The target was a bacterial methyltransferase type 11 domain-containing protein.

Target sequence: MKDSTSRFSDRVDNYVKYRPSYPEAVLDCLKTHCGLTSESLIADIGSGTGISSQLFLEHHNTVYGVEPNAEMRSAAERLLGTYQNFHSINGTAEETSLPTGKFDIVVAGQAFHWFDQSRARQEFQRILKPGGWGALIWNERRTDTTPFLRAYEALLLEYATDYQDVNHTRITDDDFAHFFAPDSFSKFTFQNEQIFDLPALTGRVLSSSYCPNQGDAGYDEMLHQLNVIFEDHQTAGRVRFEYDTNVYLGQFA

Starting nanobody, numbered sequentially along the chain: QVQLQESGGGLVQAGGSLRLSCAASERLYSFKFMGWFRQAPGREREFLAQIIIGRGKTYYAESVKDRTTISRDNAKNTVYLEMNNLNADDTGIYFCAAALGGDHIPRGELVYWGQGTQVTVSS

In silico complex, binder last:
Amino acid sequence: MKDSTSRFSDRVDNYVKYRPSYPEAVLDCLKTHCGLTSESLIADIGSGTGISSQLFLEHHNTVYGVEPNAEMRSAAERLLGTYQNFHSINGTAEETSLPTGKFDIVVAGQAFHWFDQSRARQEFQRILKPGGWGALIWNERRTDTTPFLRAYEALLLEYATDYQDVNHTRITDDDFAHFFAPDSFSKFTFQNEQIFDLPALTGRVLSSSYCPNQGDAGYDEMLHQLNVIFEDHQTAGRVRFEYDTNVYLGQFA
Amino acid sequence: QVQLQESGGGLVQAGGSLRLSCAASERLYSFKFMGWFRQAPGREREFLAQIIIGRGKTYYAESVKDRTTISRDNAKNTVYLEMNNLNADDTGIYFCAAALGGDHIPRGELVYWGQGTQVTVSS
Repeated sequence: MKDSTSRFSDRVDNYVKYRPSYPEAVLDCLKTHCGLTSESLIADIGSGTGISSQLFLEHHNTVYGVEPNAEMRSAAERLLGTYQNFHSINGTAEETSLPTGKFDIVVAGQAFHWFDQSRARQEFQRILKPGGWGALIWNERRTDTTPFLRAYEALLLEYATDYQDVNHTRITDDDFAHFFAPDSFSKFTFQNEQIFDLPALTGRVLSSSYCPNQGDAGYDEMLHQLNVIFEDHQTAGRVRFEYDTNVYLGQFA
Repeated sequence: QVQLQESGGGLVQAGGSLRLSCAASERLYSFKFMGWFRQAPGREREFLAQIIIGRGKTYYAESVKDRTTISRDNAKNTVYLEMNNLNADDTGIYFCAAALGGDHIPRGELVYWGQGTQVTVSS
């Protein structure tokens, strides 16, 4: 359990701090395949804490971030408060409150697996301009490609008592194909990474709700083992999380 | 702040059934998934059941899957737990949780918890 005395907003802020952004190649992909320009109007659906919105705001796009949870919206507003072109919207993927036919690209980052797919597809189609694009972006952390990643995954499996079969939340290419059906889609994959020193790695682990709280059985041992894993695998004081960033692109007839 | 309120606990005869409700102060769609946990005296909190709100997909702990059902009513912002054929080992405090997880792997990276409701199974 997380420390019950910490404010939830502080936990959201820590979550944002330790999560990956998206690689610049995602923008290049959208420029090449969807005609993205700085003039494109972007709807970021399930925008959460604003990580994907930030990518487009840095490209000077006007972005409407749609997020139903008040704490996630507040975090996005804090993160993105300097961008005049960011608009924070209380809505869902299924009912965005956005105007019909106005958006060049509708984006969802790390949010697809939560949607009611058929209703979300209808809503994407409603808000997109004719010829507009849907882009689903999916970071997938690698768990077994390096000795560090294998050791880290083993640590989570041992100490997270709620860490069930990891495949019950698994999303596959078939799920994305079903979302776009009967229309076709294209898939592009880009490498992404995060680099951590020990304090940052520790922060990343402690930001997870499935790890023991301070004072619980296993907390001290988990942190001890995390330190051992870090020392065994670090290079120049750093370890690396590897990700595949998948971009699924399609239009809706 | 989101509030979760469990109800439906109390005294139950062995062999009987448990019916719990968890009312959320917001639309269920503001959460990624919701679940039920329990804690017996002197034991650690134990996962029972989970539902992904948008997709409706459910998952159960192996130890209770044959006698347990999680369900939801989006219009009432409520998630339910039903469990049959109770025995003394089912005694404990039952907690509702609602999670804001953002990654494809983890379960409930940011979690709201209810206050819990006591269930006591008499032998």

All structures and binding outcomes described here were predicted by a model, not measured.

## Mutant 1: R55L and H104S

R55L in CDR2 with H104S in CDR3 was predicted to bind worse than the start, which remained the working design. L55 lay against target F112, H113 and Q117 but could not keep arginine's salt bridge to target D175, which paired with binder K57 instead. S104 met target V166. Neither swap could be blamed individually.

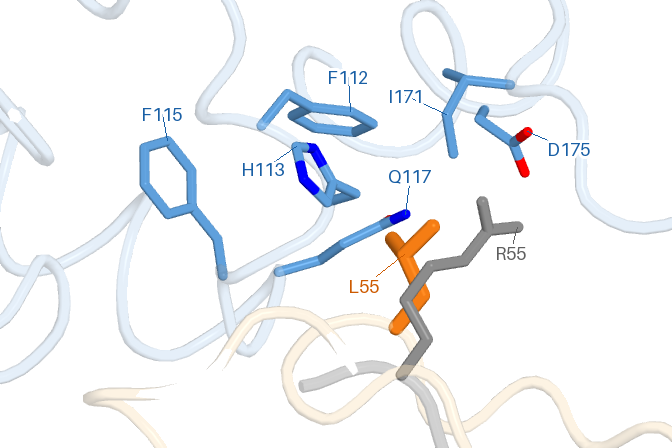
R55L near target F112, H113, Q117 and D175, with the old side chain gray, the new one orange and target residues blue. Each close-up shows one of several predicted models, with close polar atoms joined by dashes; the text goes by what most predictions agree on, which may be fewer bonds.

## Mutant 2: K32V, I52R, Y59S and G108L

Combining K32V (CDR1), I52R and Y59S (CDR2) and G108L (CDR3) was predicted to be severely damaging. The mutant could not be placed reliably. Binder K32 and I52 had rested against target W114, while Y59 and G108 had hydrogen-bonded to target H168 and S209, respectively. Disturbing any of these could have contributed.

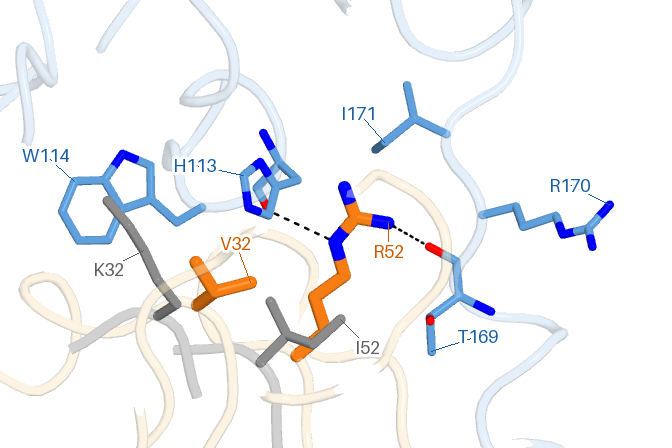
I52R and K32V near target H113, W114 and T169.

## Mutant 3: G102P

G102P in CDR3 was predicted to be tolerated, without a gain, and was not kept. Glycine had only grazed target Y15, H113 and W114, whereas proline packed against Y15. The loop apparently accommodated a more rigid residue here.

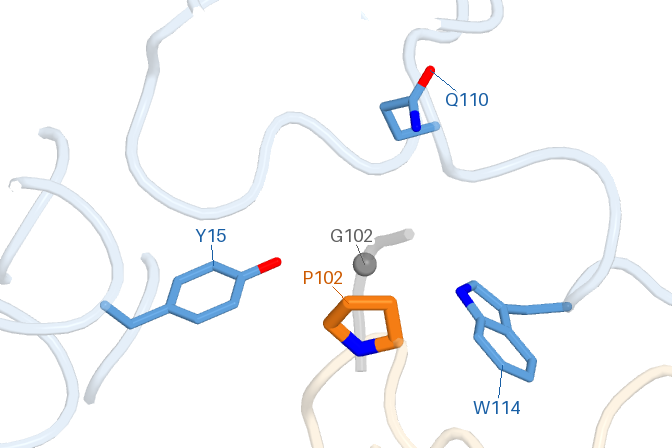
G102P with target Y15, Q110 and W114.

## Mutant 4: Y29R

The CDR1 swap Y29R was predicted to stabilize the complex and entered the working design. Tyrosine had leaned on target E94; arginine formed a salt bridge with it and packed against target T92. Charge complementarity was a likely reason for the gain. Elsewhere, binder R55 gained contact with target W114 and F115, and binder Y112 lost its hydrogen bond to target N69.

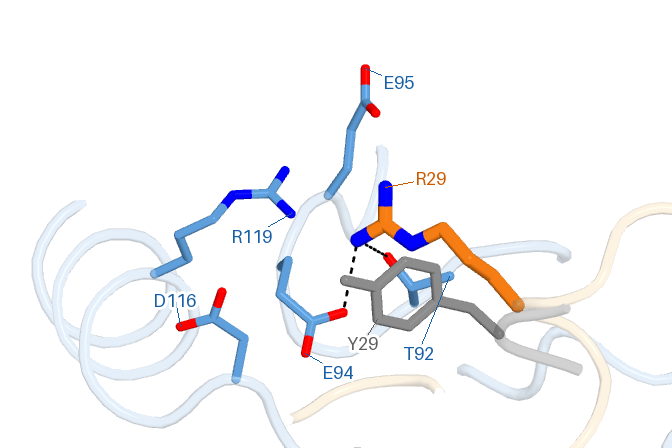
Y29R beside target T92, E94 and D116.

## Mutant 5: P106L and L110F

The CDR3 pair P106L and L110F scored below the working design. L110 had nestled among target R11, V12, Y15 and M72, but phenylalanine hardly reached R11. Binder residue 106 moved from target T169 to Y210. The rigid aromatic ring may have fitted the helical surface poorly, although that swap was not isolated.

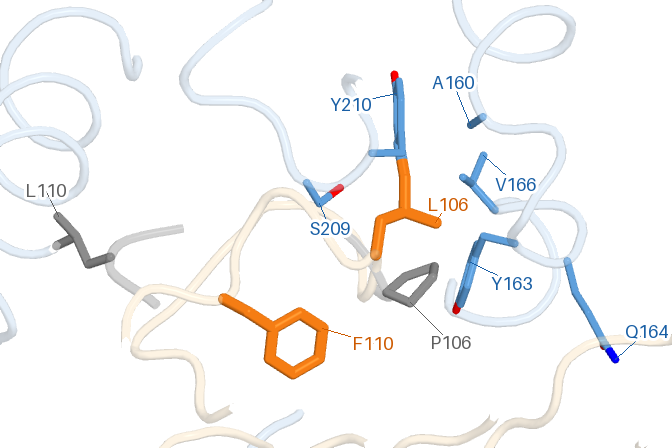
P106L and L110F near target Y163, S209 and Y210, with the old binder overlaid on the new pose.

## Mutant 6: D103S and I105F

The predicted effect of D103S with I105F, both in CDR3, was neutral, and neither was retained. S103 gave up a salt bridge to target R19, and F105 lost isoleucine's packing against target T169. Those contacts appeared dispensable, or were offset by new packing between binder P106 and target D162.

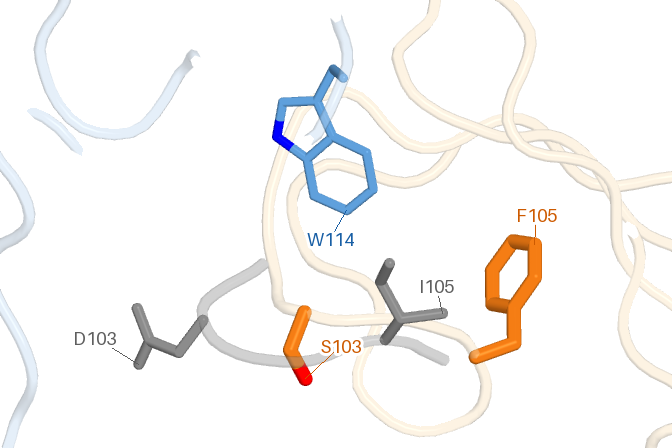
I105F and D103S with target W114, the old binder superimposed on the new pose.

## Mutant 7: K32R and L100I

K32R in CDR1 with L100I in CDR3 was predicted to be advantageous, and both were carried forward. R32 stayed against target W114 and added a salt bridge to target E67, while I100 kept leucine's partners, target F8, N69 and M72. The salt bridge was a plausible contributor, but binder D103 and P106 also gained packing, and neither swap was tested alone.

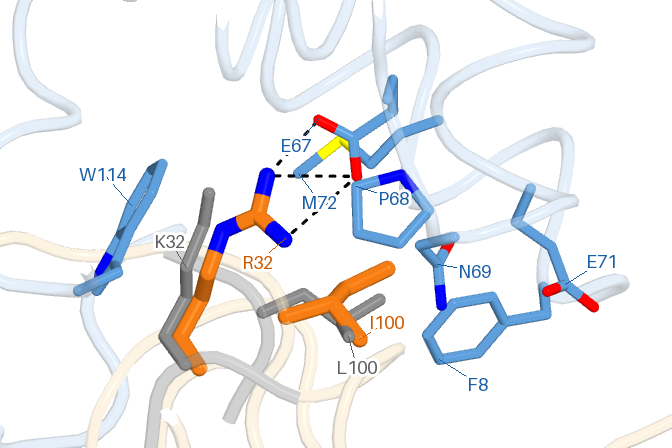
L100I and K32R among target F8, E67, N69, M72 and W114.

## Mutant 8: S30V, R32L, R55N and P106L

A mutant carrying S30V and R32L (CDR1), R55N (CDR2) and P106L (CDR3) was predicted to bind better and became the working design. In a shifted pose, V30 kept the backbone hydrogen bond to target N69 and added packing against P68 and N69. L32 still covered target W114, without the salt bridge to E67. N55 exchanged arginine's packing for hydrogen bonds to the target backbone at H113 and F115, a role suited to its short amide side chain. L106 had no consistent partner. Credit could not be assigned to any one swap.

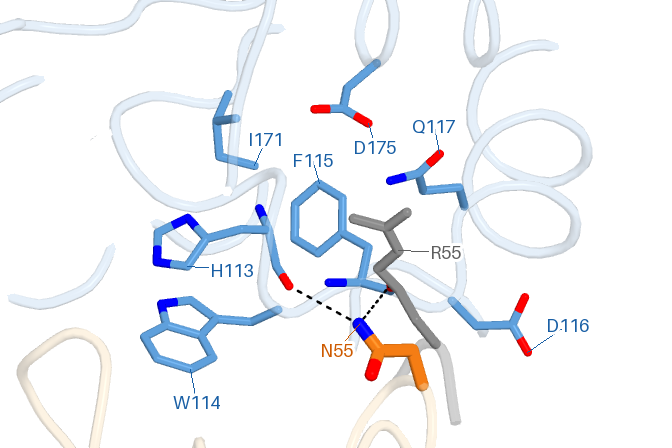
R55N beside target H113, W114 and F115.

## Mutant 9: R27L, V30L, G54E and L110K

Together, R27L and V30L (CDR1), G54E (CDR2) and L110K (CDR3) were predicted to destabilize the complex greatly. No dependable pose emerged. Lysine put a charge where leucine had contacted the largely nonpolar patch of target F8, R11, V12 and Y15, and E54 may have been repelled by target D116. Both explanations remained conjectural.

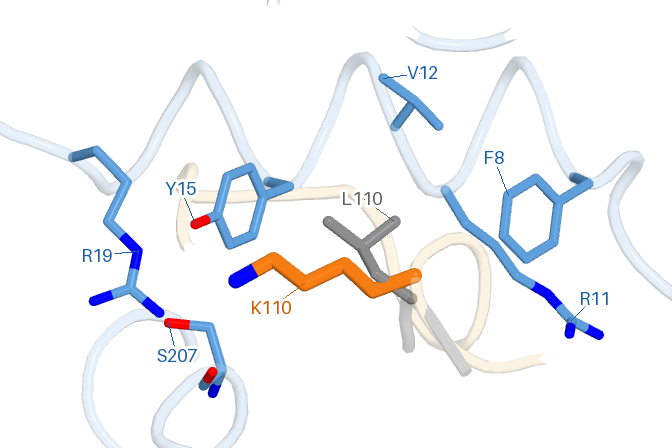
L110K near target F8, R11, V12 and Y15, with the mutant overlaid on the earlier pose.

## Mutant 10: L110R

L110R alone, in CDR3, scored far below the working design. Arginine still touched target F8 and V12 but lost R11 and Y15, and the binder shifted. New contacts from binder L106 to target D162 and S209 did not compensate. As with phenylalanine and lysine, the result suggested that this patch favored leucine's shape and nonpolar character.

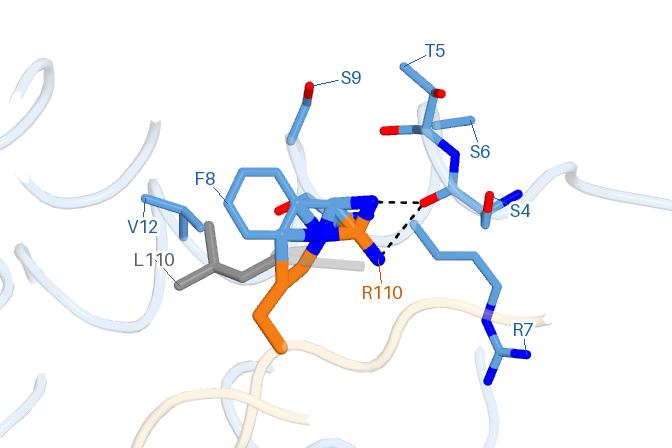
L110R with target R7, F8 and V12.

## Mutant 11: G101R

The predicted effect of G101R in CDR3 was negative. Glycine had merely skimmed target Y15, whereas arginine packed against target Y15 and M72, hydrogen-bonded to the G46 backbone and formed a salt bridge with E67. Binder V30, however, lost its backbone hydrogen bond to target N69. That loss, or the cost of burying a large charged group, may have outweighed the additions.

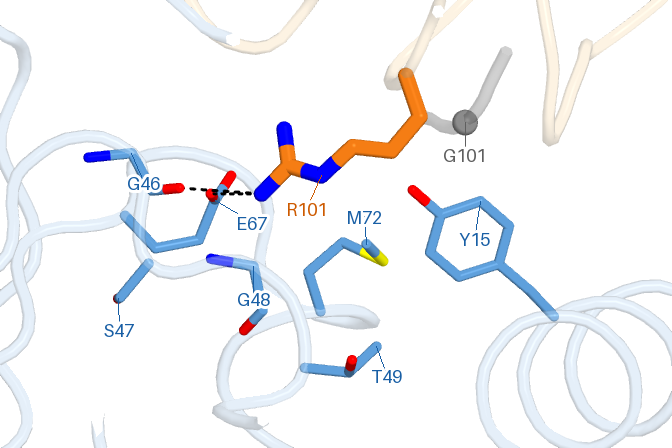
G101R among target Y15, G46, E67 and M72.

## Mutant 12: R29Y, Y59W, I100W and R107K

With R29Y (CDR1), Y59W (CDR2), and I100W and R107K (CDR3), the nanobody was predicted to bind worse. W100 reached target Y15, G48 and E67 but no longer touched F8. Y29 added target P68, W59 met target H168 and T169, and K107 remained peripheral. The broader contacts did not explain the decline, although undoing the favorable Y29R may have contributed.

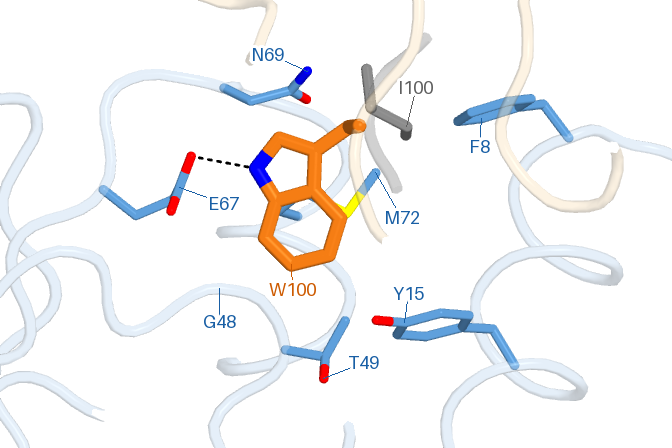
I100W among target F8, Y15, G48, E67 and M72.

## Mutant 13: Y59V

Y59V in CDR2 scored about level with the working design and was not adopted. Tyrosine had no persistent contact by this stage, and valine only brushed target D165, H168 and T169, consistent with a position at the edge of the interface.

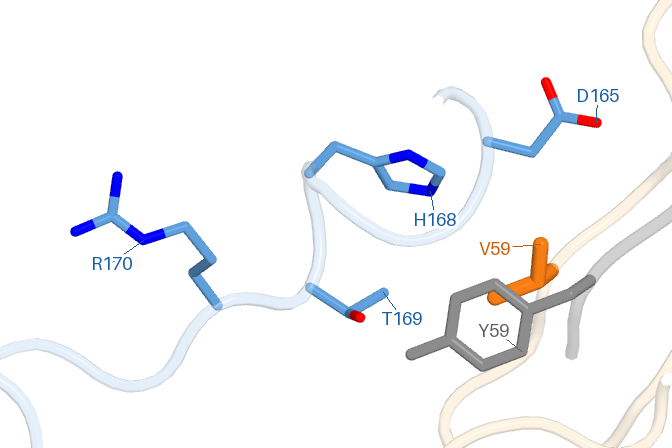
Y59V near target D165, H168 and T169.

## Mutant 14: R27K, I100V, L110A and Y112L

R27K in CDR1 with I100V, L110A and Y112L in CDR3 had a strongly negative predicted effect. The pose moved, V100 lost target N69, and A110 retained only target V12. L112 still met target F8, while K27 had no stable partner. Shrinking several side chains around the same helical surface probably left it poorly packed.

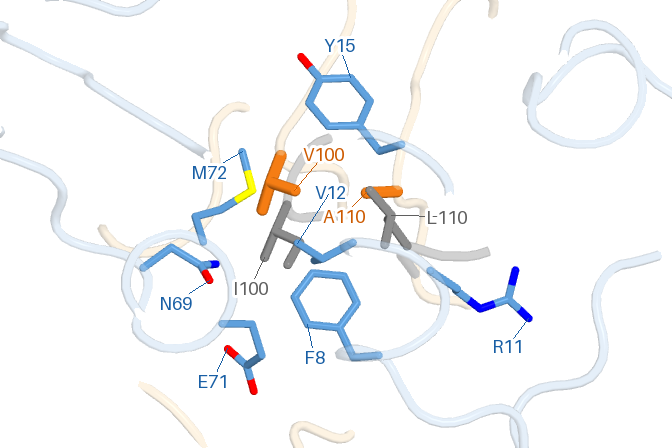
I100V and L110A with target F8, V12, Y15, N69 and M72.

## Mutant 15: G102H and D103L

The adjacent CDR3 swaps G102H and D103L were predicted to be highly damaging. The backbone hydrogen bond from binder residue 102 to target Y15 disappeared, and L103 settled against target W114 as the binder repositioned. Proline at 102 and serine at 103 had been tolerated in earlier designs, so added bulk may have mattered more than loss of the original residues.

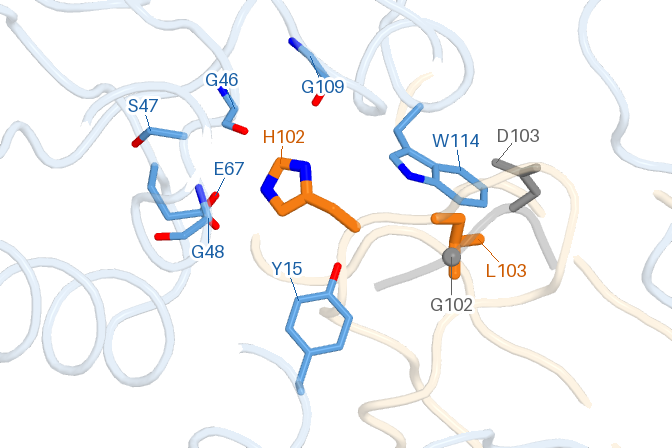
G102H and D103L near target Y15, E67 and W114, with the old binder overlaid on the new pose.

## Mutant 16: Y112P

With Y112P at the end of CDR3, the nanobody was predicted to bind far worse. Tyrosine had packed against target F8, and the mutant yielded no trustworthy pose to inspect. Proline lacks both the aromatic ring and a backbone amide hydrogen, so it may have distorted the base of the loop as well as removing packing.

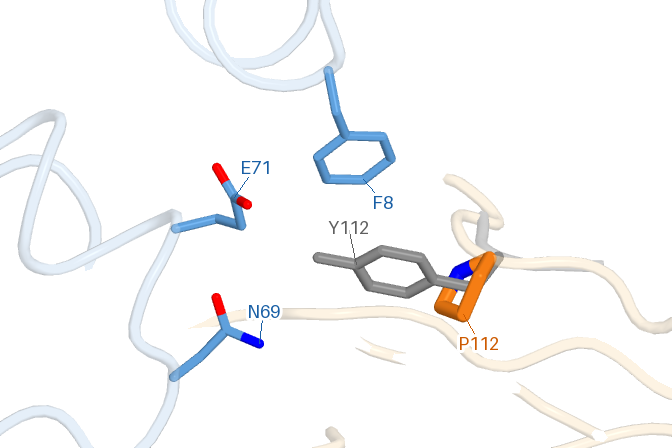
Y112P near target F8, N69 and E71, with the mutant superimposed on the earlier pose.

## Mutant 17: R29S, N55G, I100L and G102P

The combination of R29S (CDR1), N55G (CDR2), and I100L and G102P (CDR3) scored far below the working design. Its placement was too uncertain to assign contacts. The swaps removed the side chains that had met target T92 and the target backbone at H113 and F115. L100 and P102 had been accommodated earlier, but binder G102 had since gained a backbone hydrogen bond to target Y15, which proline might have disrupted.

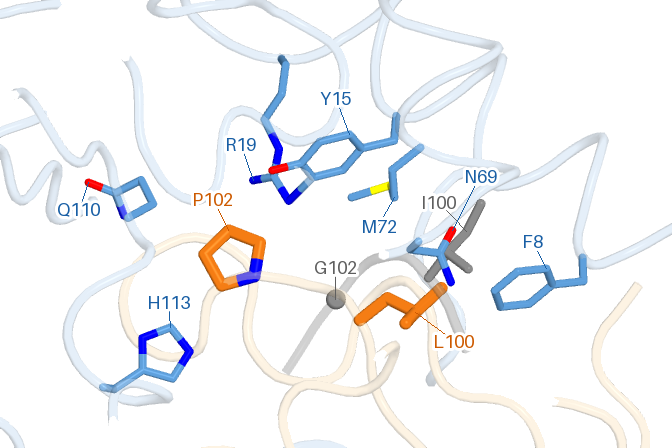
I100L and G102P with target F8, Y15, N69 and M72.

## Final design and target preferences

Mutant 8 was the best design overall and was predicted to bind far better than the start, with moderate confidence in its modelled interface. It differed from the start by Y29R, S30V, K32L, R55N, L100I and P106L.

Final sequence: QVQLQESGGGLVQAGGSLRLSCAASERLRVFLFMGWFRQAPGREREFLAQIIIGNGKTYYAESVKDRTTISRDNAKNTVYLEMNNLNADDTGIYFCAAAIGGDHILRGELVYWGQGTQVTVSS

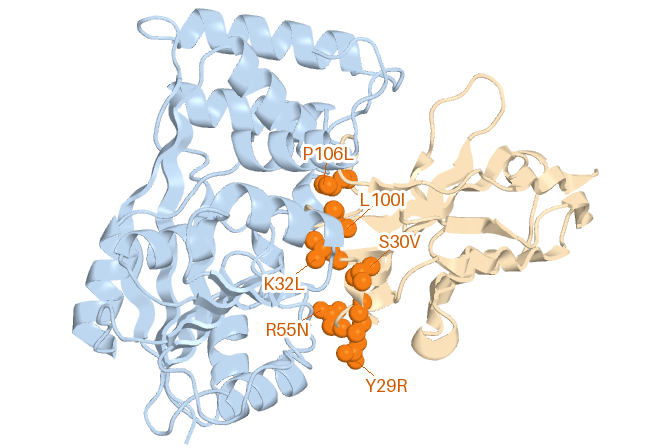
The whole final complex, with the target pale blue, the binder pale orange and side chains that differ from the start as orange spheres.

The predictions favored nonpolar packing on two target surfaces. On the helical patch of target F8, R11, V12, Y15 and M72, they favored leucine at binder position 110, isoleucine or leucine at 100 and tyrosine at 112, with a small residue at 102 whose backbone could hydrogen-bond to Y15. Target W114 was covered by the hydrophobic binder residues L32, F33 and I52.

Around these surfaces, the predictions favored arginine at 29 near target T92 and E94, valine at 30 against target P68 and N69, and asparagine at 55 for the target backbone at H113 and F115. Only Y29R was shown to be favorable on its own.

The predictions argued against arginine at 110 or 101 and proline at 112. Less directly, the combined mutants disfavored lysine, phenylalanine or alanine at 110 and added bulk at 102 and 103. Larger side chains that made extra contacts were no assurance of better predicted binding.